# Shaping a minibinder against an Aliivibrio ferredoxin-type protein

The starting design is a helical minibinder of 88 residues. It sits across loop and helix surfaces of its target, a 2Fe-2S ferredoxin-type domain-containing protein from Aliivibrio. Every structure and binding outcome here is a computed prediction, not a laboratory measurement.

Target sequence: MANLEIDMEKNQFLHEIETKESSNIPYGCRKGVCGQCVVELNDHHNVLKPKTEDEKIILSVIGRNKENHRLACTCESIKSGKIFIDLI

Starting binder: SKGKIIEAVRIYHYLIARITGIPDPEAHRNFMTKNAKKLADESPKKAKRVVKIHGDVAQDPEIRAKVKSPEERAMHKEVLKLYKEIMN

Folding the sequences together gives this model.
């Protein structure tokens, strides 16, 4: 699947970004429960808030145990910067 | 109980798939149900937390607004009933 580069502003949710690149993210419920939006996310510059315990639990339910597995719809930036997404 | 937890996950994930447009709601439900059963065997506390996360989302106004057909309303009511029984 495609490797996406997404520019984020400070205090922005990933799901709020509506670019051609971000349209490839497979959102489902957008509430962090269905697992449809799971991606491999490389946050080299610590742009994003870390996983909450709830996100970790949902990720474990769907068998996505890698450090860089994230539910895209729950991701929120703490500063501006670029993140890199590999679609699963 | 573990049985109620599994039934809540089963109904919830068919409903959420239908109302948010996830492809193949039956496959999604079966996948999430199998994995929730595994989680409940490993950690009943985490499995109960999954139900709480589901219940919170089921009460979200955006999700409620998507529940339309009589069948969907019946599933939504049952999910909330099971949530209340499990969280008591």
């Amino acid at each position: 699947m495609a490797n996406l580069e997404i520019d984020m502003e400070k205090n922005q949710f990933l799901h709020e970004i509506e670019t051609k690149e971000s349209s490839n993210i497979p959102y489902g419920c957008r509430k962090g429960v269905c697992g449809q939006c799971v991606v491999e996310l490389n946050d080299h510059h610590n742009v994003l808030k870390p996983k909450t315990e709830d996100e970790k639990i949902i990720l474990s339910v769907i068998g996505r145990n890698k450090e860089n597995h994230r539910l895209a719809c729950t991701c929120e930036s703490i500063k501006s910067g670029k993140i890199f997404i590999d679609l699963i | 109980s573990k049985g109620k937890i599994i039934e809540a996950v089963r109904i919830y994930h068919y409903l959420i798939a239908r109302i948010t447009g996830i492809p193949d709601p039956e496959a999604h439900r079966n996948f999430m149900t199998k994995n929730a059963k595994k989680l409940a065997d490993e950690s009943p506390k985490k499995a109960k937390r999954v139900v709480k996360i589901h219940g919170d989302v089921a009460q979200d106004p955006e999700i409620r607004a998507k529940v339309k057909s009589p069948e969907e309303r019946a599933m939504h009511k049952e999910v909330l009933k099971l949530y209340k029984e499990i969280m008591n």

Along the target's loops, binder Y12 rests on V33, binder I16 and T20 on C29, and binder I22 and H28 on C34. Binder V57 spans target K31 and V33, while binder D60, E62 and I63 gather around that lysine, the two acids forming salt bridges with it.

Along the target's helical surface, binder F31, M32 and N35 cover target V61 and I62, with N35 hydrogen-bonding to the valine's backbone. Binder I53 meets target D54 and I58, and binder R49 pairs with target D54 while leaning on target I57.

Each step modifies the incumbent, the best design so far.

## Step 1: I53L/D60W

Q: What does I53L/D60W do to binding?

A: It impairs predicted binding, so the starting design stays. Binder L53 still meets target D54 and I58, but W60 gives up the salt bridge to target K31 and finds no lasting partner. The lost charge pair may outweigh contacts gained elsewhere, though the leucine could also contribute.

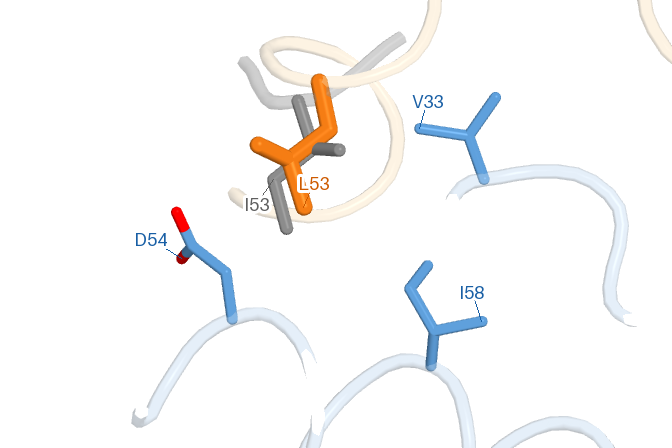
I53L with target V33, D54 and I58, showing the old side chain in gray, the new one in orange and target residues in blue. These views use one predicted model apiece and draw its polar contacts as dashes; the description keeps to bonds found in a majority of the models.

## Step 2: H13A/H54M

Q: Tighter or looser binding after H13A/H54M?

A: Neither, really, in the prediction, and the incumbent stays. Both binder histidines only graze the target, and their replacements make no consistent contact, so there is probably little to lose.

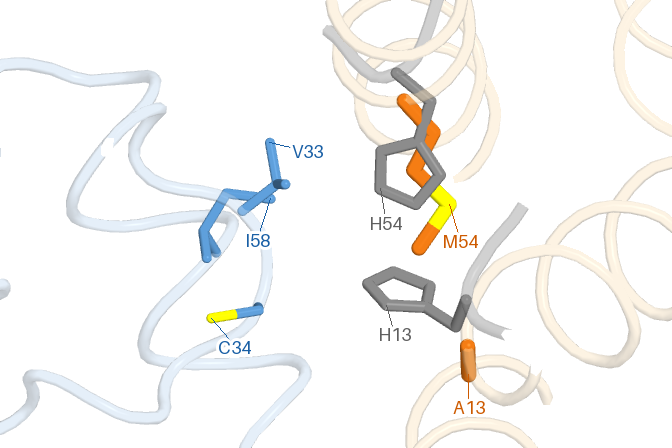
H13A/H54M beside target V33, C34 and I58.

## Step 3: I16Y/I22T

Q: Which binds more strongly, I16Y/I22T or the incumbent?

A: The incumbent, by a wide predicted margin. Binder Y16 keeps target C29, hydrogen-bonds to its backbone and reaches target C34. Binder T22 trades contact with that second cysteine for a hydrogen bond to target Q36. Polar groups must shed water to bond, so these additions may not repay the loss of two nonpolar isoleucines.

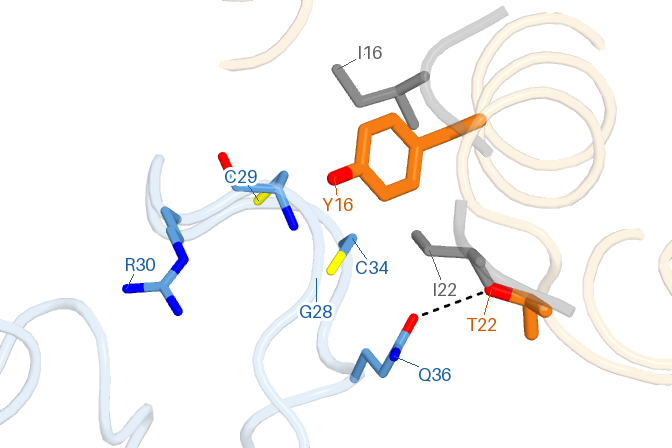
I16Y/I22T with target G28, C29, R30, C34 and Q36.

## Step 4: T20S/E62D

Q: How does T20S/E62D affect binding?

A: It enhances predicted binding, and both substitutions carry forward. Binder S20 still touches target C29, and D62 keeps the salt bridge to target K31. Each side chain loses a carbon but retains its functional group. The unchanged contacts explain neither the gain nor which substitution supplies it.

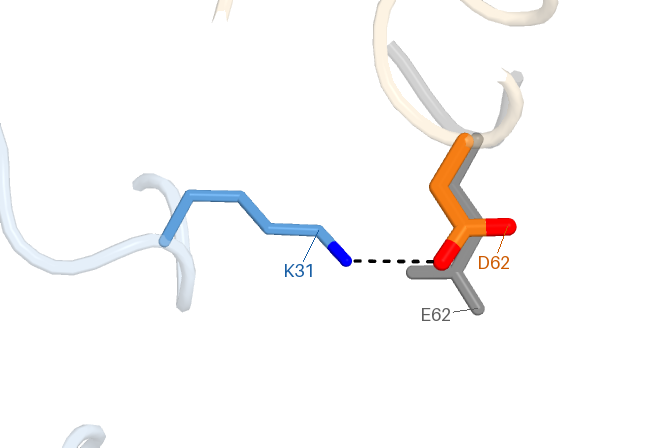
E62D beside target K31.

## Step 5: S20E/I53W

Q: Is binding tighter or looser after S20E/I53W?

A: Far looser, as modelled, and the pair is dropped. Binder S20 and I53 ordinarily meet target C29, D54 and I58, but the variant cannot be placed reliably. Added charge at one site or bulk at the other could be responsible.

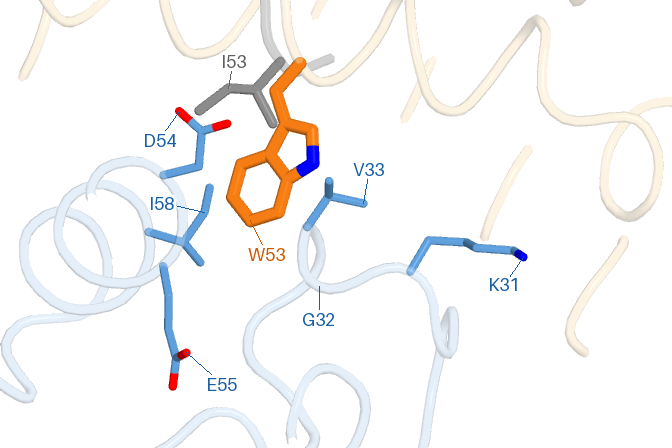
I53W with target K31, G32, V33, D54, E55 and I58.

## Step 6: R49E/D62N

Q: How does R49E/D62N rank against the incumbent?

A: The incumbent is predicted to bind much more strongly. The substitutions reverse the binder charge facing target D54 and neutralize one facing target K31, removing the basis of two salt bridges. The variant's placement is uncertain, and this step cannot separate the two effects.

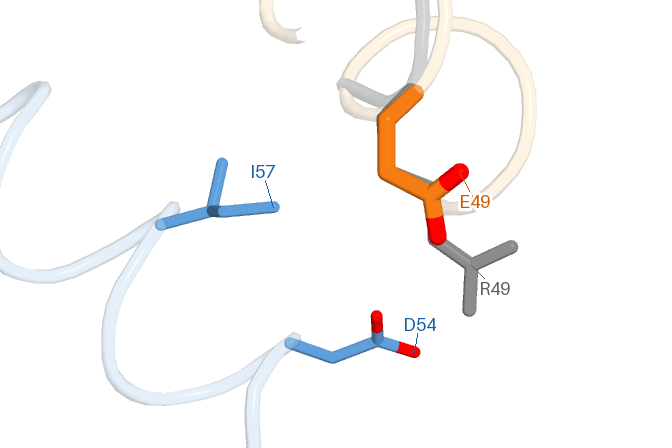
R49E near target D54 and I57, with the variant laid onto the earlier design's pose.

## Step 7: Y12H/H28T

Q: What happens to binding with Y12H/H28T?

A: Predicted binding suffers greatly, and the incumbent holds. Binder position 12 lets go of target V33, and position 28 of target C34, while binder S20 slips from target C29 to G28. The smaller replacements plausibly fail to cover this loop surface.

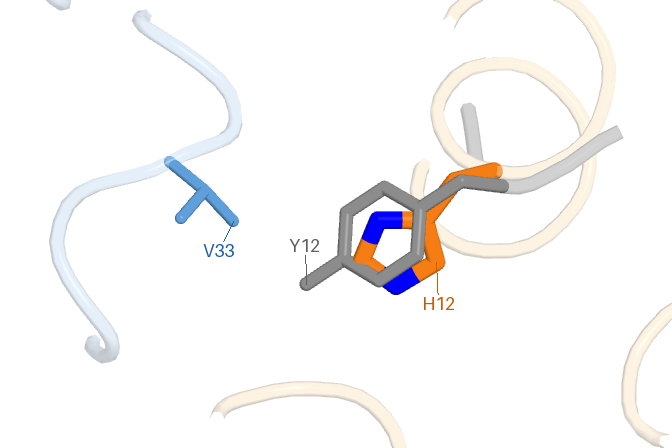
Y12H beside target V33.

## Step 8: Y12F/R49E

Q: Tighter or looser after Y12F/R49E?

A: Tighter, by prediction, making this the incumbent. Binder F12 stays on target V33, where a ring without a hydroxyl may better suit the nonpolar valine. Binder E49 loses the salt bridge to target D54 but still touches target I57, which binder I53 now reaches too. That bridge appears dispensable here, suggesting that step 6 suffers from D62N or from the combination.

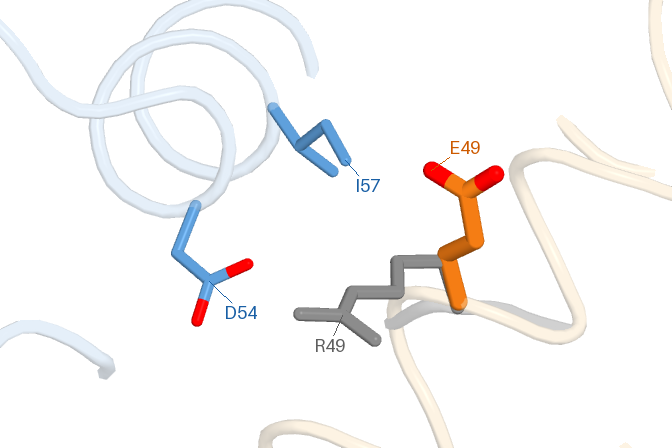
R49E beside target D54 and I57.

## Step 9: M32Y/I53A

Q: Which holds the target more strongly, M32Y/I53A or the incumbent?

A: The incumbent, by a large computed margin. Binder Y32 keeps target I62 and hydrogen-bonds to the backbone of target G35, but leaves V61. Binder A53 abandons target D54, I57 and I58. The binder shifts, gaining some contacts while its S20, I22 and H28 lose the target's cysteines. Removing the isoleucine may take away a support that sets the pose.

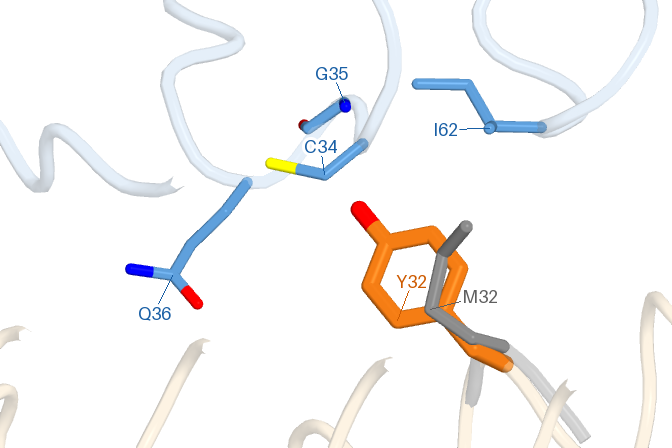
M32Y with target C34, G35, Q36 and I62, the old binder laid onto the new pose.

## Step 10: H13G/V50A

Q: What does H13G/V50A do to binding?

A: It impairs modelled binding and is not kept. Both binder positions have only marginal contacts to begin with. Elsewhere, loop contacts are gained, but binder M32 loses target I62 and binder N35 loses its hydrogen bond to target V61. The cost may be indirect, since glycine tends to destabilize helices and alanine fills less space than valine.

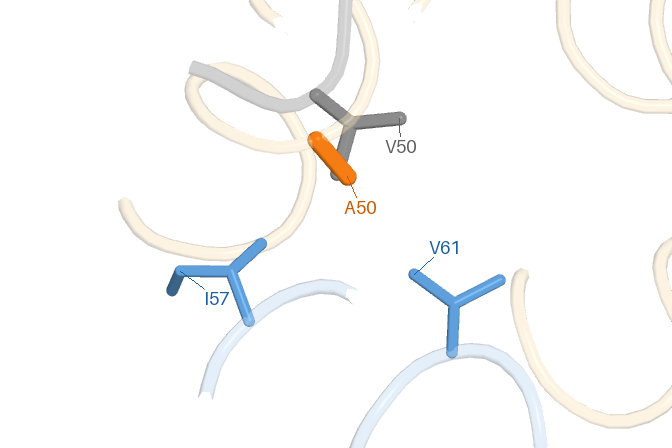
V50A beside target I57 and V61.

## Step 11: F12W/D62L

Q: Does F12W/D62L tighten or loosen binding?

A: It loosens predicted binding, so the incumbent stays. Binder W12 still covers target V33. Binder L62 lies against target K31 but cannot form a salt bridge, and binder D60 nestles less closely against that lysine. As in step 6, losing the acid is a plausible cost, though it is not isolated.

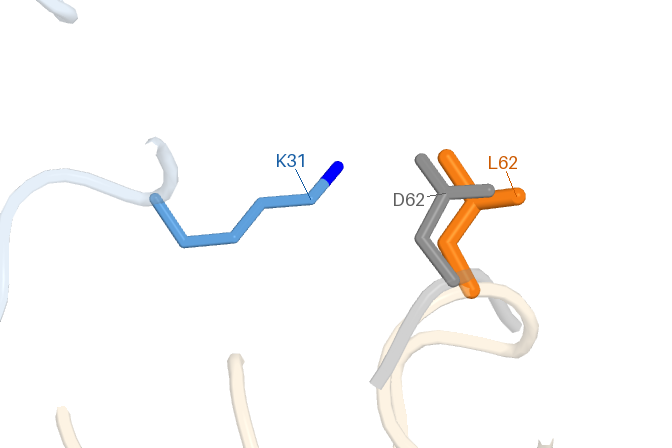
D62L beside target K31.

## Step 12: I16N/S20Q

Q: Where does I16N/S20Q rank against the incumbent?

A: Far below it in predicted binding. Binder N16 only brushes target C29, although Q20 keeps contact there and adds a backbone hydrogen bond. Packing also thins around target K31 and V33. As in step 3, a new hydrogen bond seems a poor exchange for isoleucine's nonpolar fit.

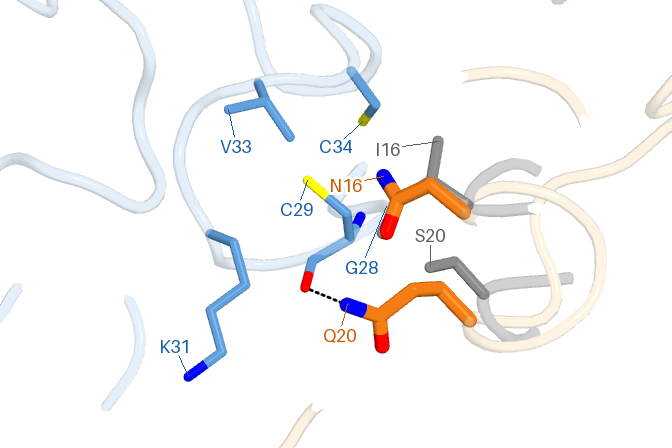
I16N/S20Q with target G28, C29, K31, V33 and C34.

## Step 13: H28N/M32L

Q: How does H28N/M32L change binding?

A: It sharply weakens predicted binding and is set aside. Binder N28 loses target C34, binder L32 keeps target I62 but loses V61, and binder F31 comes away from target I62. Both replacements have less reach, which may leave these surfaces uncovered.

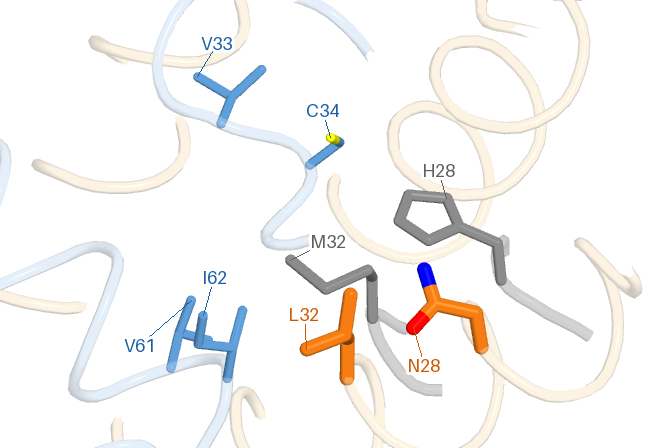
H28N/M32L with target V33, C34, V61 and I62.

## Step 14: I53L/V57L

Q: Tighter or looser binding with I53L/V57L?

A: Much looser, as computed, so nothing carries forward. Binder L53 retains target D54 and I58 but loses I57. Binder L57 retains target K31 and V33, while binder D60 packs less well against the lysine. Such modest changes hardly explain the drop, though side-chain branching may matter.

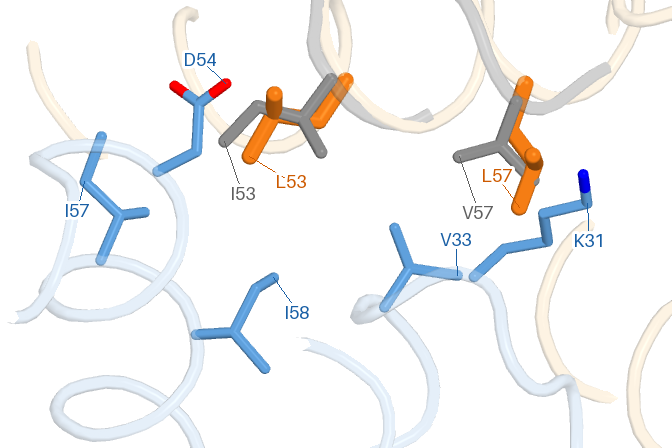
I53L/V57L with target K31, V33, D54, I57 and I58.

## Step 15: H13K/L39M

Q: Which is the stronger binder, H13K/L39M or the incumbent?

A: The incumbent is expected to be far stronger. Binder H13 only skims target V33 and C34, as binder L39 does target V61, and the variant has no dependable placement. Contacts leave the cause open, but a long, charged lysine may fit poorly beside that loop.

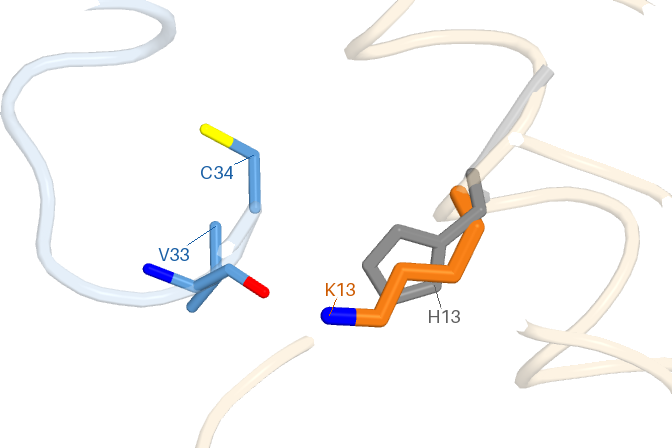
H13K near target V33 and C34, with the variant laid onto the earlier design's pose.

## Step 16: M32F/V50L

Q: What effect does M32F/V50L have on binding?

A: It enhances predicted binding, and the variant becomes the incumbent. Binder F32 keeps target V61 and I62 and adds C34, linking the helix and loop surfaces. Binder L50 settles against target I57 and V61, which valine scarcely reaches. Both larger nonpolar side chains seem to fill spare room, and neither can claim the gain alone.

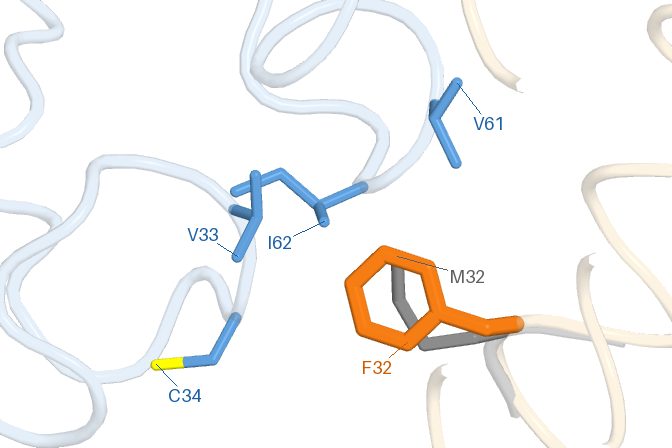
M32F with target V33, C34, V61 and I62.

## Step 17: V57P/D60P

Q: Is binding tighter or looser after V57P/D60P?

A: Far looser, by prediction, and the incumbent stays. Binder P57 loses target K31 and V33, while P60 touches the lysine without a salt bridge. Proline lacks a backbone amide hydrogen, so at position 57 it may also disrupt the binder's helix.

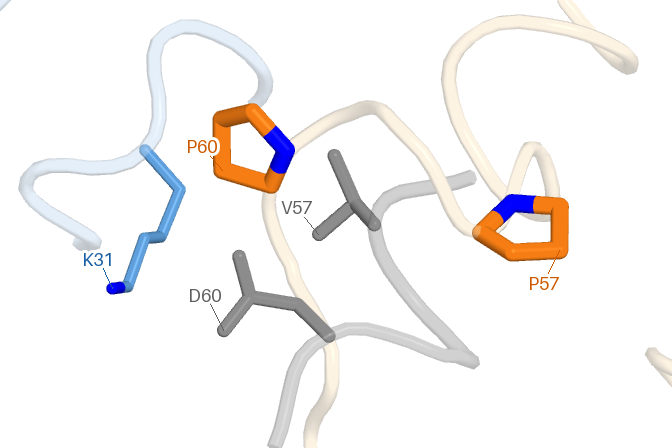
V57P/D60P near target K31, with the old binder laid onto the new pose.

## What this target wants from a binder

The best design combines T20S/E62D, Y12F/R49E and M32F/V50L. It is predicted to bind far better than the start, with a confidently modelled interface.

Final binder: SKGKIIEAVRIFHYLIARISGIPDPEAHRNFFTKNAKKLADESPKKAKELVKIHGDVAQDPDIRAKVKSPEERAMHKEVLKLYKEIMN

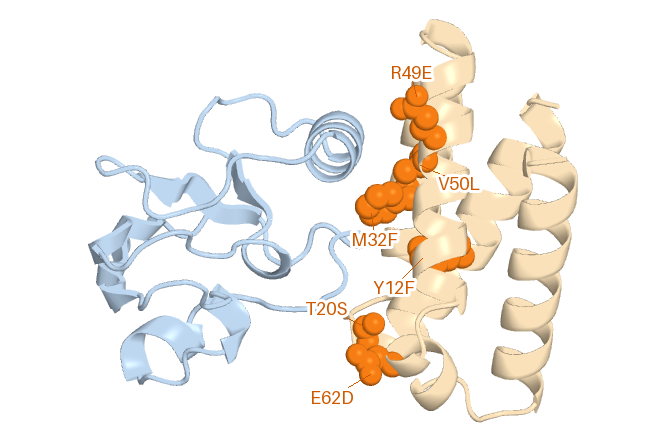
The whole final complex, with the target pale blue, the binder pale orange and side chains that differ from the start as orange spheres.

Because substitutions come in pairs, preferences at single positions are inferences. Over target C29, V33 and C34, the predictions favor a largely nonpolar cover: binder F12, I16 and I22, together with a small S20 and the ring of H28. Around target K31, they favor the binder acids D60 and D62, flanked by nonpolar V57 and I63.

Against target I57, I58, V61 and I62, they favor well-fitted hydrophobic side chains at binder F31, F32, L50 and I53, plus the hydrogen bond from binder N35. A salt bridge to target D54 appears unnecessary.

The predictions disfavor designs that remove the acids facing target K31, replace binder I53 or H28, or trade nonpolar contact for hydrogen bonds near the target's cysteines. They also argue for caution with glycine or lysine at binder position 13, and with proline in a helix that carries the interface.